# Design review: a minibinder against an ArsR-family regulator

The target is a DNA-binding transcriptional regulator of the ArsR family.

Target sequence: MAEDQLSRAFTALADPTRRDIVARLSLGDATPGQLAEPFAMSLQAVSKHLKVLEEAGLISRTRDAQRRPCHLETAVLDEMTAWVDRYRRNAEERFRRLDAVLAALAEDEEQDQEETAQQDEGVASS

Starting minibinder: MKKKETRKERIERLIKLKDKLKKEYDKAYDKAYKYAYDLVKEDGFENNPEAMKAIFVASFVPSEKPLQKLFKELMKELKDLL

Modelled complex:
């Protein structure tokens, strides 16, 4: 797992247009012209987004002189998803531990206050 | 308030902060999931687990970053109580 590659993938998908392009490519390969039409973008603007996605490893393109269709690469997406799933499980465990620590602290504080009050009452009775 | 916080009051405040953090975490997760689902659905993509993954991940990670800071602050205060 390349940490630099994963960071590029998260950065690449911070842009809503690039997320839309990825969603479109998940249905099948598309040329830059096919991607530009539904987004009402110039080919130059689409190509800039595609370069960012390709550098992040999220898409691949043929090197032919023709229209060069884009293909969605799932390996990086799988790594991103695994990262989020692991992060979610770790967060849930952290909250569970936090609940236990805070509950124990609250119980100790109530016991300490009860012991002090009972000790004072015993002394006064004498 | 201008008085010094008692230990009991501090514990109660930290419990409320933890509850707020969990609520904000769950909200950020659900918001990212719903956004990804709605976008995939509105674009008419019929079998789209890869798009769902990508959009969810990109939407969730930036939303979670402020919560990490608050979590670190909470852990620091707990360490002072122990």
């Amino acid at each position: 797992m390349a940490e630099d590659q994963l960071s590029r993938a998260f950065t690449a998908l911070a842009d809503p247009t690039r997320r839309d392009i990825v969603a479109r490519l998940s249905l099948g390969d598309a040329t830059p012209g096919q991607l530009a039409e539904p987004f009402a973008m110039s080919l130059q603007a689409v190509s800039k987004h595609l370069k960012v996605l390709e550098e992040a490893g999220l898409i691949s393109r043929t090197r032919d002189a023709q229209r060069r269709p884009c293909h969605l690469e799932t390996a990086v997406l799988d790594e991103m998803t695994a990262w989020v799933d692991r992060y979610r499980r770790n967060a849930e465990e952290r909250f569970r531990r936090l609940d236990a620590v805070l509950a124990a602290l609250a119980e100790d504080e109530e016991q300490d206050q009860e012991e002090t009050a009972q000790q004072d009452e015993g002394v006064a009775s004498s | 308030m201008k008085k010094k916080e008692t230990r009991k009051e501090r514990i109660e405040r930290l419990i409320k902060l933890k509850d707020k953090l969990k609520k904000e975490y769950d909200k950020a997760y659900d918001k990212a999931y719903k956004y990804a689902y709605d976008l995939v659905k509105e674009d008419g993509f019929e079998n789209n687990p890869e798009a769902m993954k990508a959009i969810f991940v990109a939407s969730f990670v930036p939303s979670e970053k402020p919560l990490q800071k608050l979590f670190k602050e909470l852990m620091k205060e707990l360490k002072d109580l122990l």

Nothing here rests on measurement: every structure and every effect on binding is predicted.

## Round 1: p.Met75Arg + p.Leu82Trp

Binding-wise, the p.Met75Arg + p.Leu82Trp variant is predicted to be about level with the parent, the best design so far, which stays in place. Binder Met75, in helix 2, and Leu82, at the C-terminus, only graze target Leu98 and Leu105, respectively. Such marginal positions may have little to lose, but the variant has no reliable pose to support that reading.

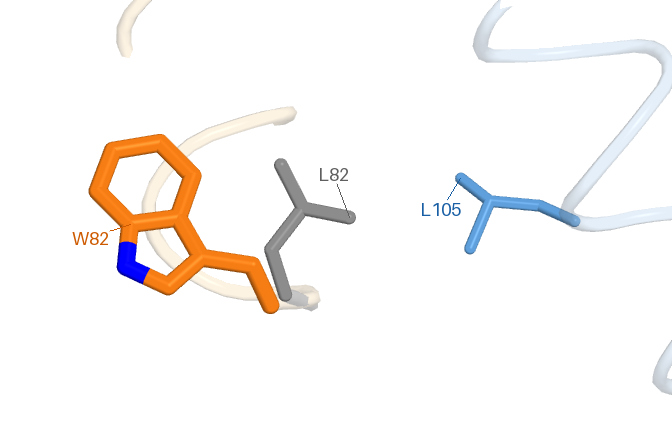
p.Leu82Trp beside target Leu105, with the old side chain gray, the new one orange and target residues blue. In every panel, a dashed line is a polar contact in that particular model; the text counts only contacts that most of the models share.

## Round 2: p.Ile11Ala + p.Glu64Asp

The p.Ile11Ala + p.Glu64Asp variant is probably a looser binder than the parent, by prediction, and is dropped. Binder Ile11, in helix 1, rests against target Leu105, Ala106 and Glu109, while Glu64, in helix 2, hydrogen-bonds to target Tyr87. Both replacements are shorter and may fall short of these partners, though the new pose is uncertain.

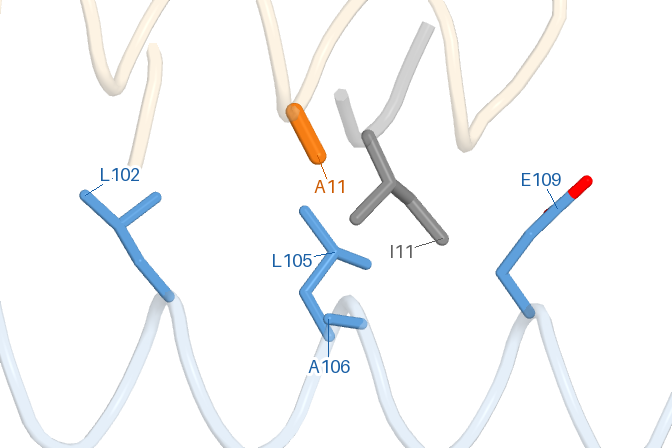
p.Ile11Ala with target Leu102, Leu105, Ala106 and Glu109.

## Round 3: p.Lys8Ile + p.Ile11Glu + p.Glu50Gln

With p.Lys8Ile + p.Ile11Glu + p.Glu50Gln, the modelled interaction is undermined, and the parent stands. Binder Lys8 originally lies against target Glu109, and Glu50 against target Thr74. No dependable pose emerges, but glutamate at binder position 11 would bring negative charge to a partly hydrophobic patch beside target Glu109. As with alanine, losing the isoleucine is a plausible cost.

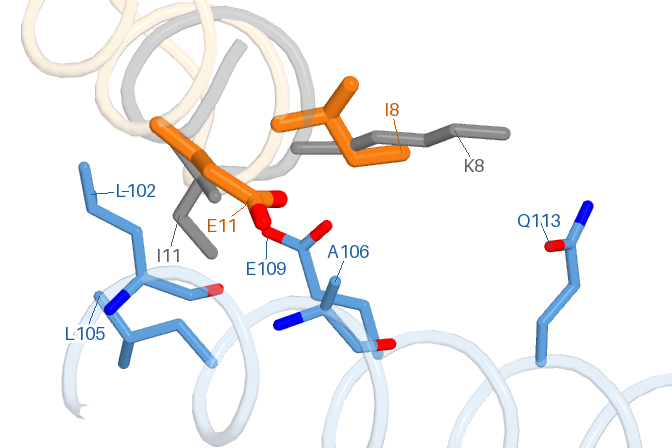
p.Ile11Glu + p.Lys8Ile near target Leu105, Ala106, Glu109 and Gln113.

## Round 4: p.Tyr25Thr + p.Glu50Ile + p.Ala51Val

Predicted binding improves with p.Tyr25Thr + p.Glu50Ile + p.Ala51Val, and this variant becomes the parent. At the start of binder helix 2, Ile50 keeps target Thr74 and adds Ser26, while Val51 settles against target Ala23, which alanine only brushed. In helix 1, Thr25 retains target Phe95 but gives up the tyrosine's contacts with Arg88 and Ala91.

Elsewhere, binder Leu78 shifts from target Leu98 and Leu102 to Val101, and binder Ala54 loses target Leu77. Added nonpolar packing at positions 50 and 51 may outweigh the losses, although no substitution is tested alone.

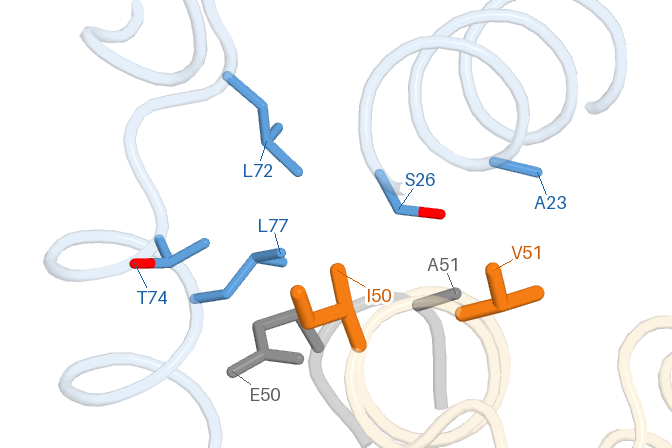
p.Glu50Ile + p.Ala51Val among target Ala23, Ser26, Leu72, Thr74 and Leu77.

## Round 5: p.Arg7Met + p.Phe71Ser

The p.Arg7Met + p.Phe71Ser variant is expected to bind far more loosely than the parent and is discarded. Binder Arg7 forms a salt bridge with target Glu109, which neutral methionine cannot reproduce. Binder Phe71 lies against target Arg94, and serine offers little of the ring's surface. Either loss could matter; the variant cannot be placed with confidence.

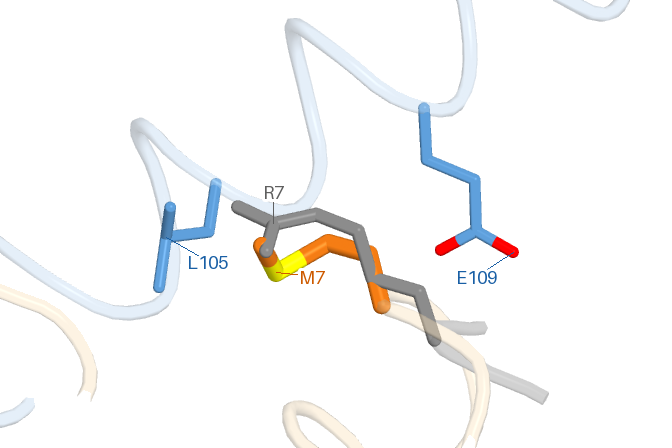
p.Arg7Met near target Leu105 and Glu109.

## Round 6: p.Lys22Arg + p.Ile55Glu

With p.Lys22Arg + p.Ile55Glu, the computed interaction is strongly reinforced, and both substitutions are carried forward. In binder helix 1, Lys22 simply leans on target Phe95; arginine keeps that contact and forms salt bridges with target Glu92 and Asp99. In helix 2, Ile55 scarcely reaches target Arg19, whereas glutamate packs against it and pairs with its charge.

Binder Ala58 also trades target Leu13 for Arg19. The new ion pairs probably outweigh any repulsion between binder Glu55 and target Asp20, or binder Asp19 and target Asp99, but their separate shares are unknown.

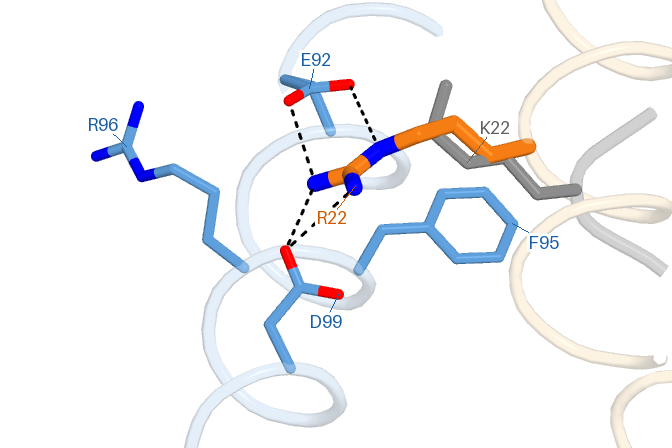
p.Lys22Arg with target Glu92, Phe95, Arg96 and Asp99.

## Round 7: p.Lys53Tyr + p.Phe56Tyr

In binding terms, p.Lys53Tyr + p.Phe56Tyr is predicted to be severely impaired, so the parent remains. Binder Lys53, in helix 2, lies along target Leu77 and Thr81 and forms a salt bridge with Asp78; binder Phe56 covers target Val84. The tyrosines remove that charge and add bulk, which may suit this patch poorly. No trustworthy pose is available to check this.

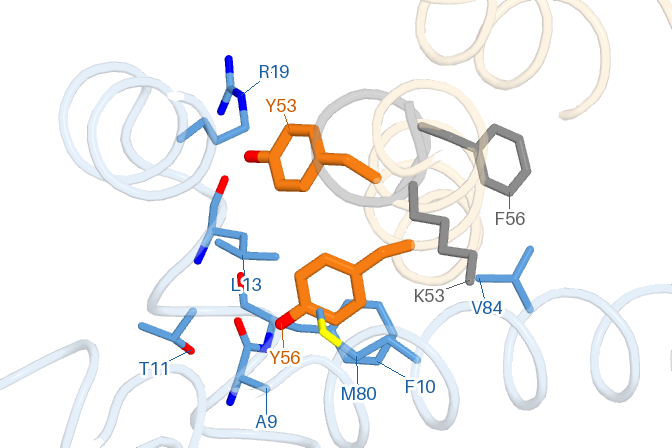
p.Lys53Tyr + p.Phe56Tyr laid onto the parent's pose, with target residues including Phe10, Leu13, Met80 and Val84.

## Round 8: p.Val57Glu + p.Ala58Val + p.Met75Gln

The prediction for p.Val57Glu + p.Ala58Val + p.Met75Gln is much looser binding, and none is kept. In the parent, binder Val57 meets target Met80 and Thr81, Ala58 meets target Arg19, and Met75 meets target Leu98. With the pose unresolved, a buried charge at 57 or crowding at 58 is only an inference. Position 75 is a weaker suspect, since it takes arginine in round 1 without evident cost.

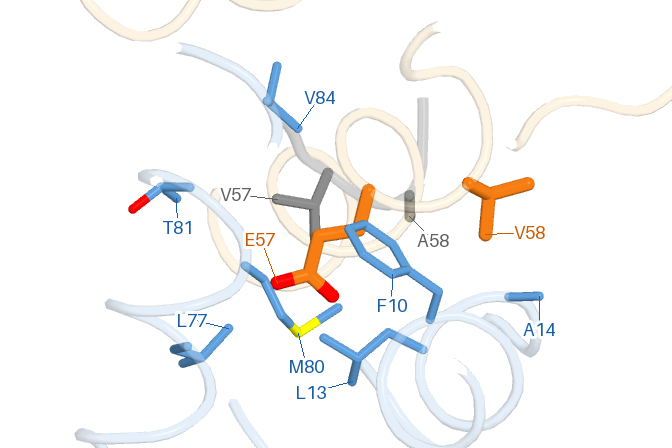
p.Val57Glu + p.Ala58Val laid onto the parent's pose, near target Phe10, Leu13, Met80, Thr81 and Val84.

## Round 9: p.Arg22Lys + p.Tyr29Asp + p.Leu78Trp

Under p.Arg22Lys + p.Tyr29Asp + p.Leu78Trp, the modelled interaction is badly undermined, and the variant is set aside. The reversion removes the arginine that bridges target Glu92 and Asp99. Binder Tyr29 packs against target Val84 and Arg88 and hydrogen-bonds to Asp85, which an aspartate could repel. Tryptophan may also be too large where binder Leu78 meets target Val101. An unreliable pose leaves these possibilities open.

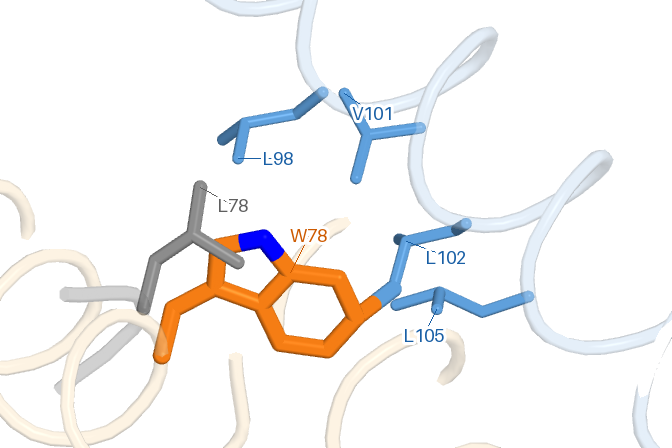
p.Leu78Trp near target Leu98, Val101, Leu102 and Leu105.

## Round 10: p.Val51Ser + p.Lys53Ser + p.Phe56Trp

Computed binding for p.Val51Ser + p.Lys53Ser + p.Phe56Trp is greatly impaired, and the parent is retained. Binder Ser51 hydrogen-bonds to target Ser26, but both this position and binder Phe45 lose target Ala23. Binder Ser53 gives up target Leu77 and the Asp78 salt bridge, and only skims Thr81. Binder Trp56 reaches target Thr81 as well as Val84, apparently without compensating. As in round 7, positions 53 and 56 change together, so their effects cannot be separated.

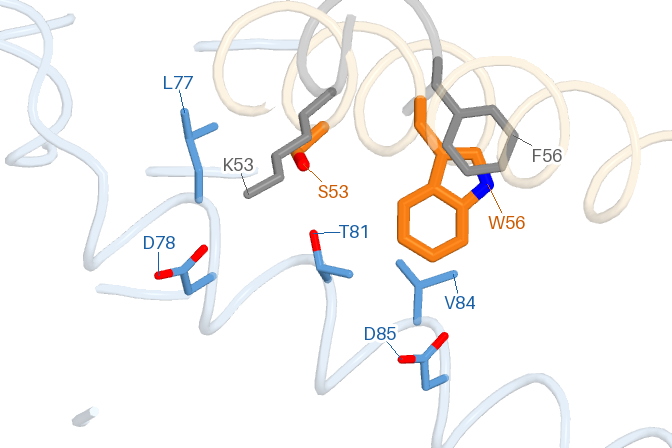
p.Lys53Ser + p.Phe56Trp with target Leu77, Asp78, Thr81, Val84 and Asp85.

## Round 11: p.Lys18Gln + p.Phe45Leu + p.Leu78Met

The p.Lys18Gln + p.Phe45Leu + p.Leu78Met variant is probably looser than the parent in the model and goes no further. Binder Gln18 replaces the salt bridge to target Asp99 with hydrogen bonds to that residue and the Phe95 backbone. In the binder's loop, Leu45 loses target Ala23 and Leu27. Binder Met78 adds target Leu98 and Leu102, though binder Leu74 loses Leu98. Binder Arg22 also releases target Glu92, so weaker charge pairing is a plausible cause.

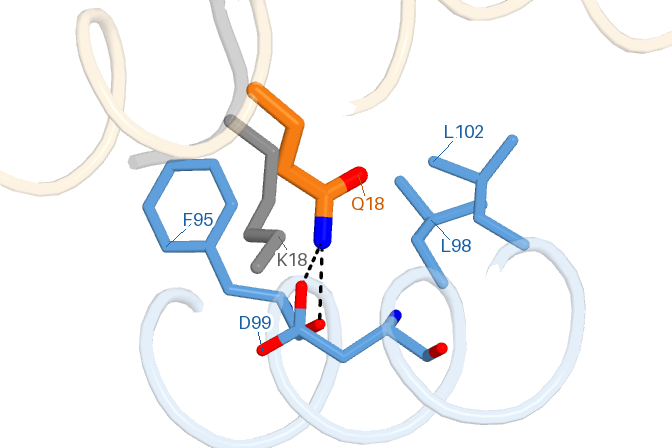
p.Lys18Gln with target Phe95, Leu98, Asp99 and Leu102.

## Round 12: p.Ile15Gly + p.Lys53Glu + p.Glu55Lys

With p.Ile15Gly + p.Lys53Glu + p.Glu55Lys, the predicted interaction is heavily undermined, and the parent stays. Binder Glu53 now sets like charge beside target Asp78, and Lys55 abandons target Arg19, making only faint contact with Asp20. Binder Gly15 loses most of the isoleucine's contact with target Leu102 and may destabilize helix 1. The charge reversals remove salt bridges on helix 2, which likely contributes.

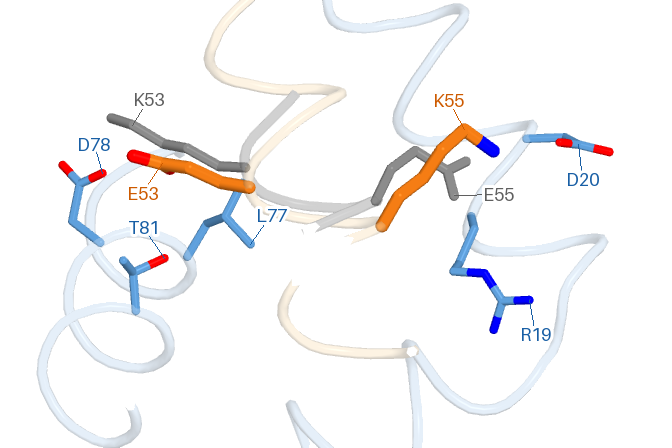
p.Lys53Glu + p.Glu55Lys with target Arg19, Asp20, Leu77, Asp78 and Thr81.

## Round 13: p.Ile50Tyr + p.Phe71Tyr

Binding-wise, p.Ile50Tyr + p.Phe71Tyr is predicted to change little, and it is not adopted. Binder Tyr50 keeps target Thr74, exchanging Ser26 and Leu72 for Leu77. Binder Tyr71 holds target Arg94 and Leu98 but loses Phe95. Both sites seem to accept another large side chain, in contrast to the variant with serine at 71.

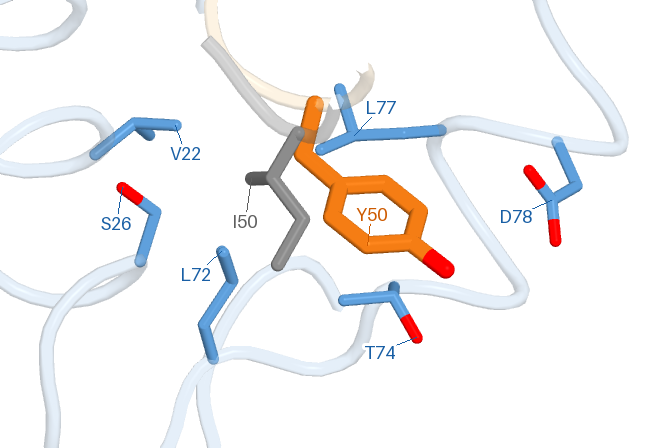
p.Ile50Tyr among target Val22, Ser26, Leu72, Thr74 and Leu77.

## Round 14: p.Lys8Phe + p.Val61Tyr

The p.Lys8Phe + p.Val61Tyr variant is probably tighter, by prediction, and becomes the parent. Binder Phe8 lies against target Glu109, as lysine does. In helix 2, Val61 touches only target Phe10, while tyrosine also reaches Trp83, suggesting that a ring fills this aromatic patch better.

Binder Glu64 gains target Trp83 too, and binder Asp26 forms a salt bridge with target Arg88. Binder Lys53 and Phe71 lose target Thr81 and Leu98, respectively. The gain belongs to the pair of substitutions.

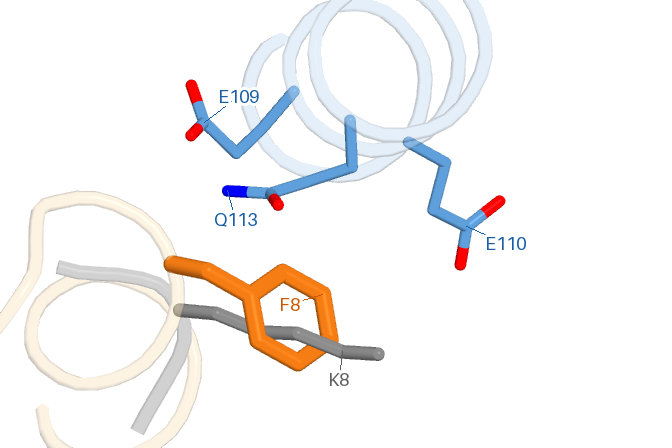
p.Lys8Phe near target Glu109, Glu110 and Gln113.

## Round 15: p.Phe8Lys + p.Phe60Tyr + p.Leu74Ile

With p.Phe8Lys + p.Phe60Tyr + p.Leu74Ile, the computed interaction weakens, and the parent holds. Binder position 8 still meets target Glu109, Tyr60 keeps the phenylalanine's contacts with target Val84 and Tyr87, and Ile74 sits more firmly on target Leu98. These contacts do not explain the decline.

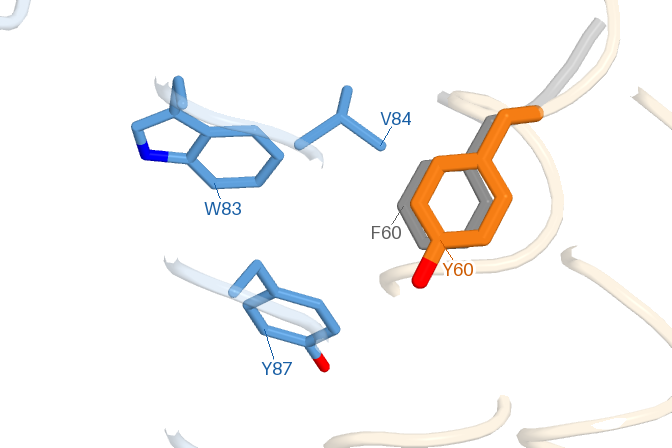
p.Phe60Tyr with target Trp83, Val84 and Tyr87.

## Round 16: p.Asp26Arg + p.Val40Ala + p.Phe60Tyr

Expected binding is impaired for p.Asp26Arg + p.Val40Ala + p.Phe60Tyr, which is also dropped. Binder position 26 switches its salt bridge from target Arg88 to Glu92, and position 40 has no stable target contact either way. Binder Leu14 loses target Leu102, and binder Asp43 approaches the like-charged target Asp20. Tyr60 again preserves its contacts, but its recurrence suggests a cost for the hydroxyl, perhaps from shedding water.

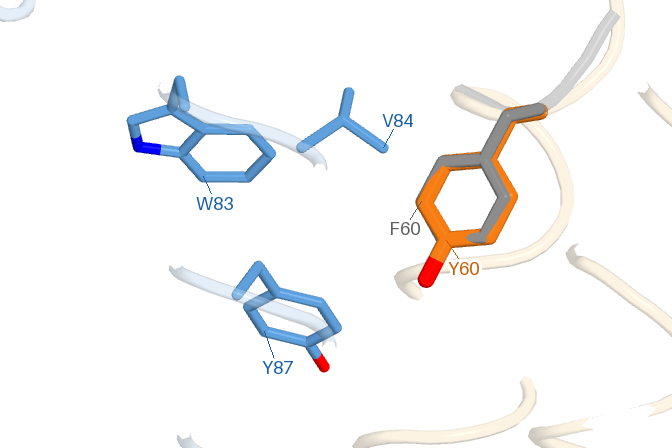
p.Phe60Tyr beside target Trp83, Val84 and Tyr87.

## Round 17: p.Asp43Lys + p.Phe45Leu

The model finds p.Asp43Lys + p.Phe45Leu probably indistinguishable from the parent, which is kept. At the end of binder helix 1, Asp43 has no lasting partner, whereas lysine forms a salt bridge with target Asp20. Binder Leu45 again loses target Ala23 and Leu27. The gain and loss may cancel, or both may be small.

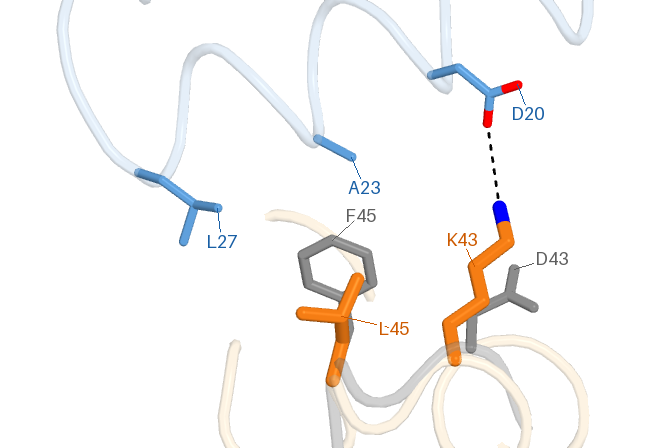
p.Phe45Leu + p.Asp43Lys near target Asp20, Ala23 and Leu27.

## Round 18: p.Asp26Arg + p.Gln68Asp

Under p.Asp26Arg + p.Gln68Asp, the predicted interaction is essentially undisturbed, and the parent remains. Binder Arg26 replaces the salt bridge to target Arg88 with a like-charge approach. Binder position 68 stays marginal, brushing target Tyr87 and no longer Arg94. The Arg88 bridge therefore looks dispensable, which turns suspicion in round 16 toward positions 40 and 60.

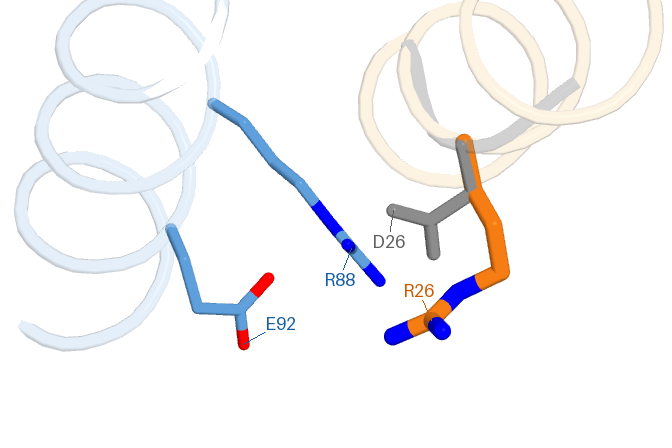
p.Asp26Arg with target Arg88 and Glu92.

## The resulting design

The best design is the round 14 variant, carrying p.Lys8Phe + p.Lys22Arg + p.Tyr25Thr + p.Glu50Ile + p.Ala51Val + p.Ile55Glu + p.Val61Tyr. It is predicted to bind far better than the starting minibinder, with a confidently modelled interface.

Final sequence: MKKKETRFERIERLIKLKDKLRKETDKAYDKAYKYAYDLVKEDGFENNPIVMKAEFVASFYPSEKPLQKLFKELMKELKDLL

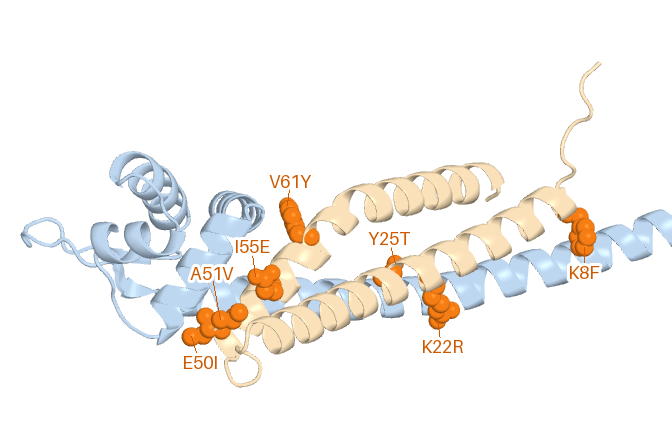
The whole final complex, with the target pale blue, the binder pale orange and side chains that differ from the start as orange spheres.

## What the target wants

The predictions favor nonpolar packing flanked by matched charges, although every inference comes from combined substitutions. On binder helix 1, they favor isoleucines at 11 and 15 against target Leu105 and Leu102, and Tyr29 against target Val84 and Arg88. Positive side chains suit the target's acids: Arg7 for Glu109, Lys18 for Asp99, and Arg22 for Glu92 and Asp99.

On binder helix 2, the predictions favor Lys53 facing target Asp78 and Glu55 facing target Arg19. Binder positions 50 and 51 suit hydrophobic side chains near target Thr74 and Ala23. Compact Val57 and Ala58, with aromatic Phe56, Phe60 and Tyr61, cover the surface around target Phe10, Leu13, Met80, Trp83 and Val84, and a ring at 71 meets target Arg94.

The predictions disfavor reversing the charges at binder positions 53 and 55, putting acids at 11, 29 or 57, shrinking 11, 15 or 71, and enlarging the phenylalanines at 56 and 60. Binder positions 26 and 68 appear more forgiving.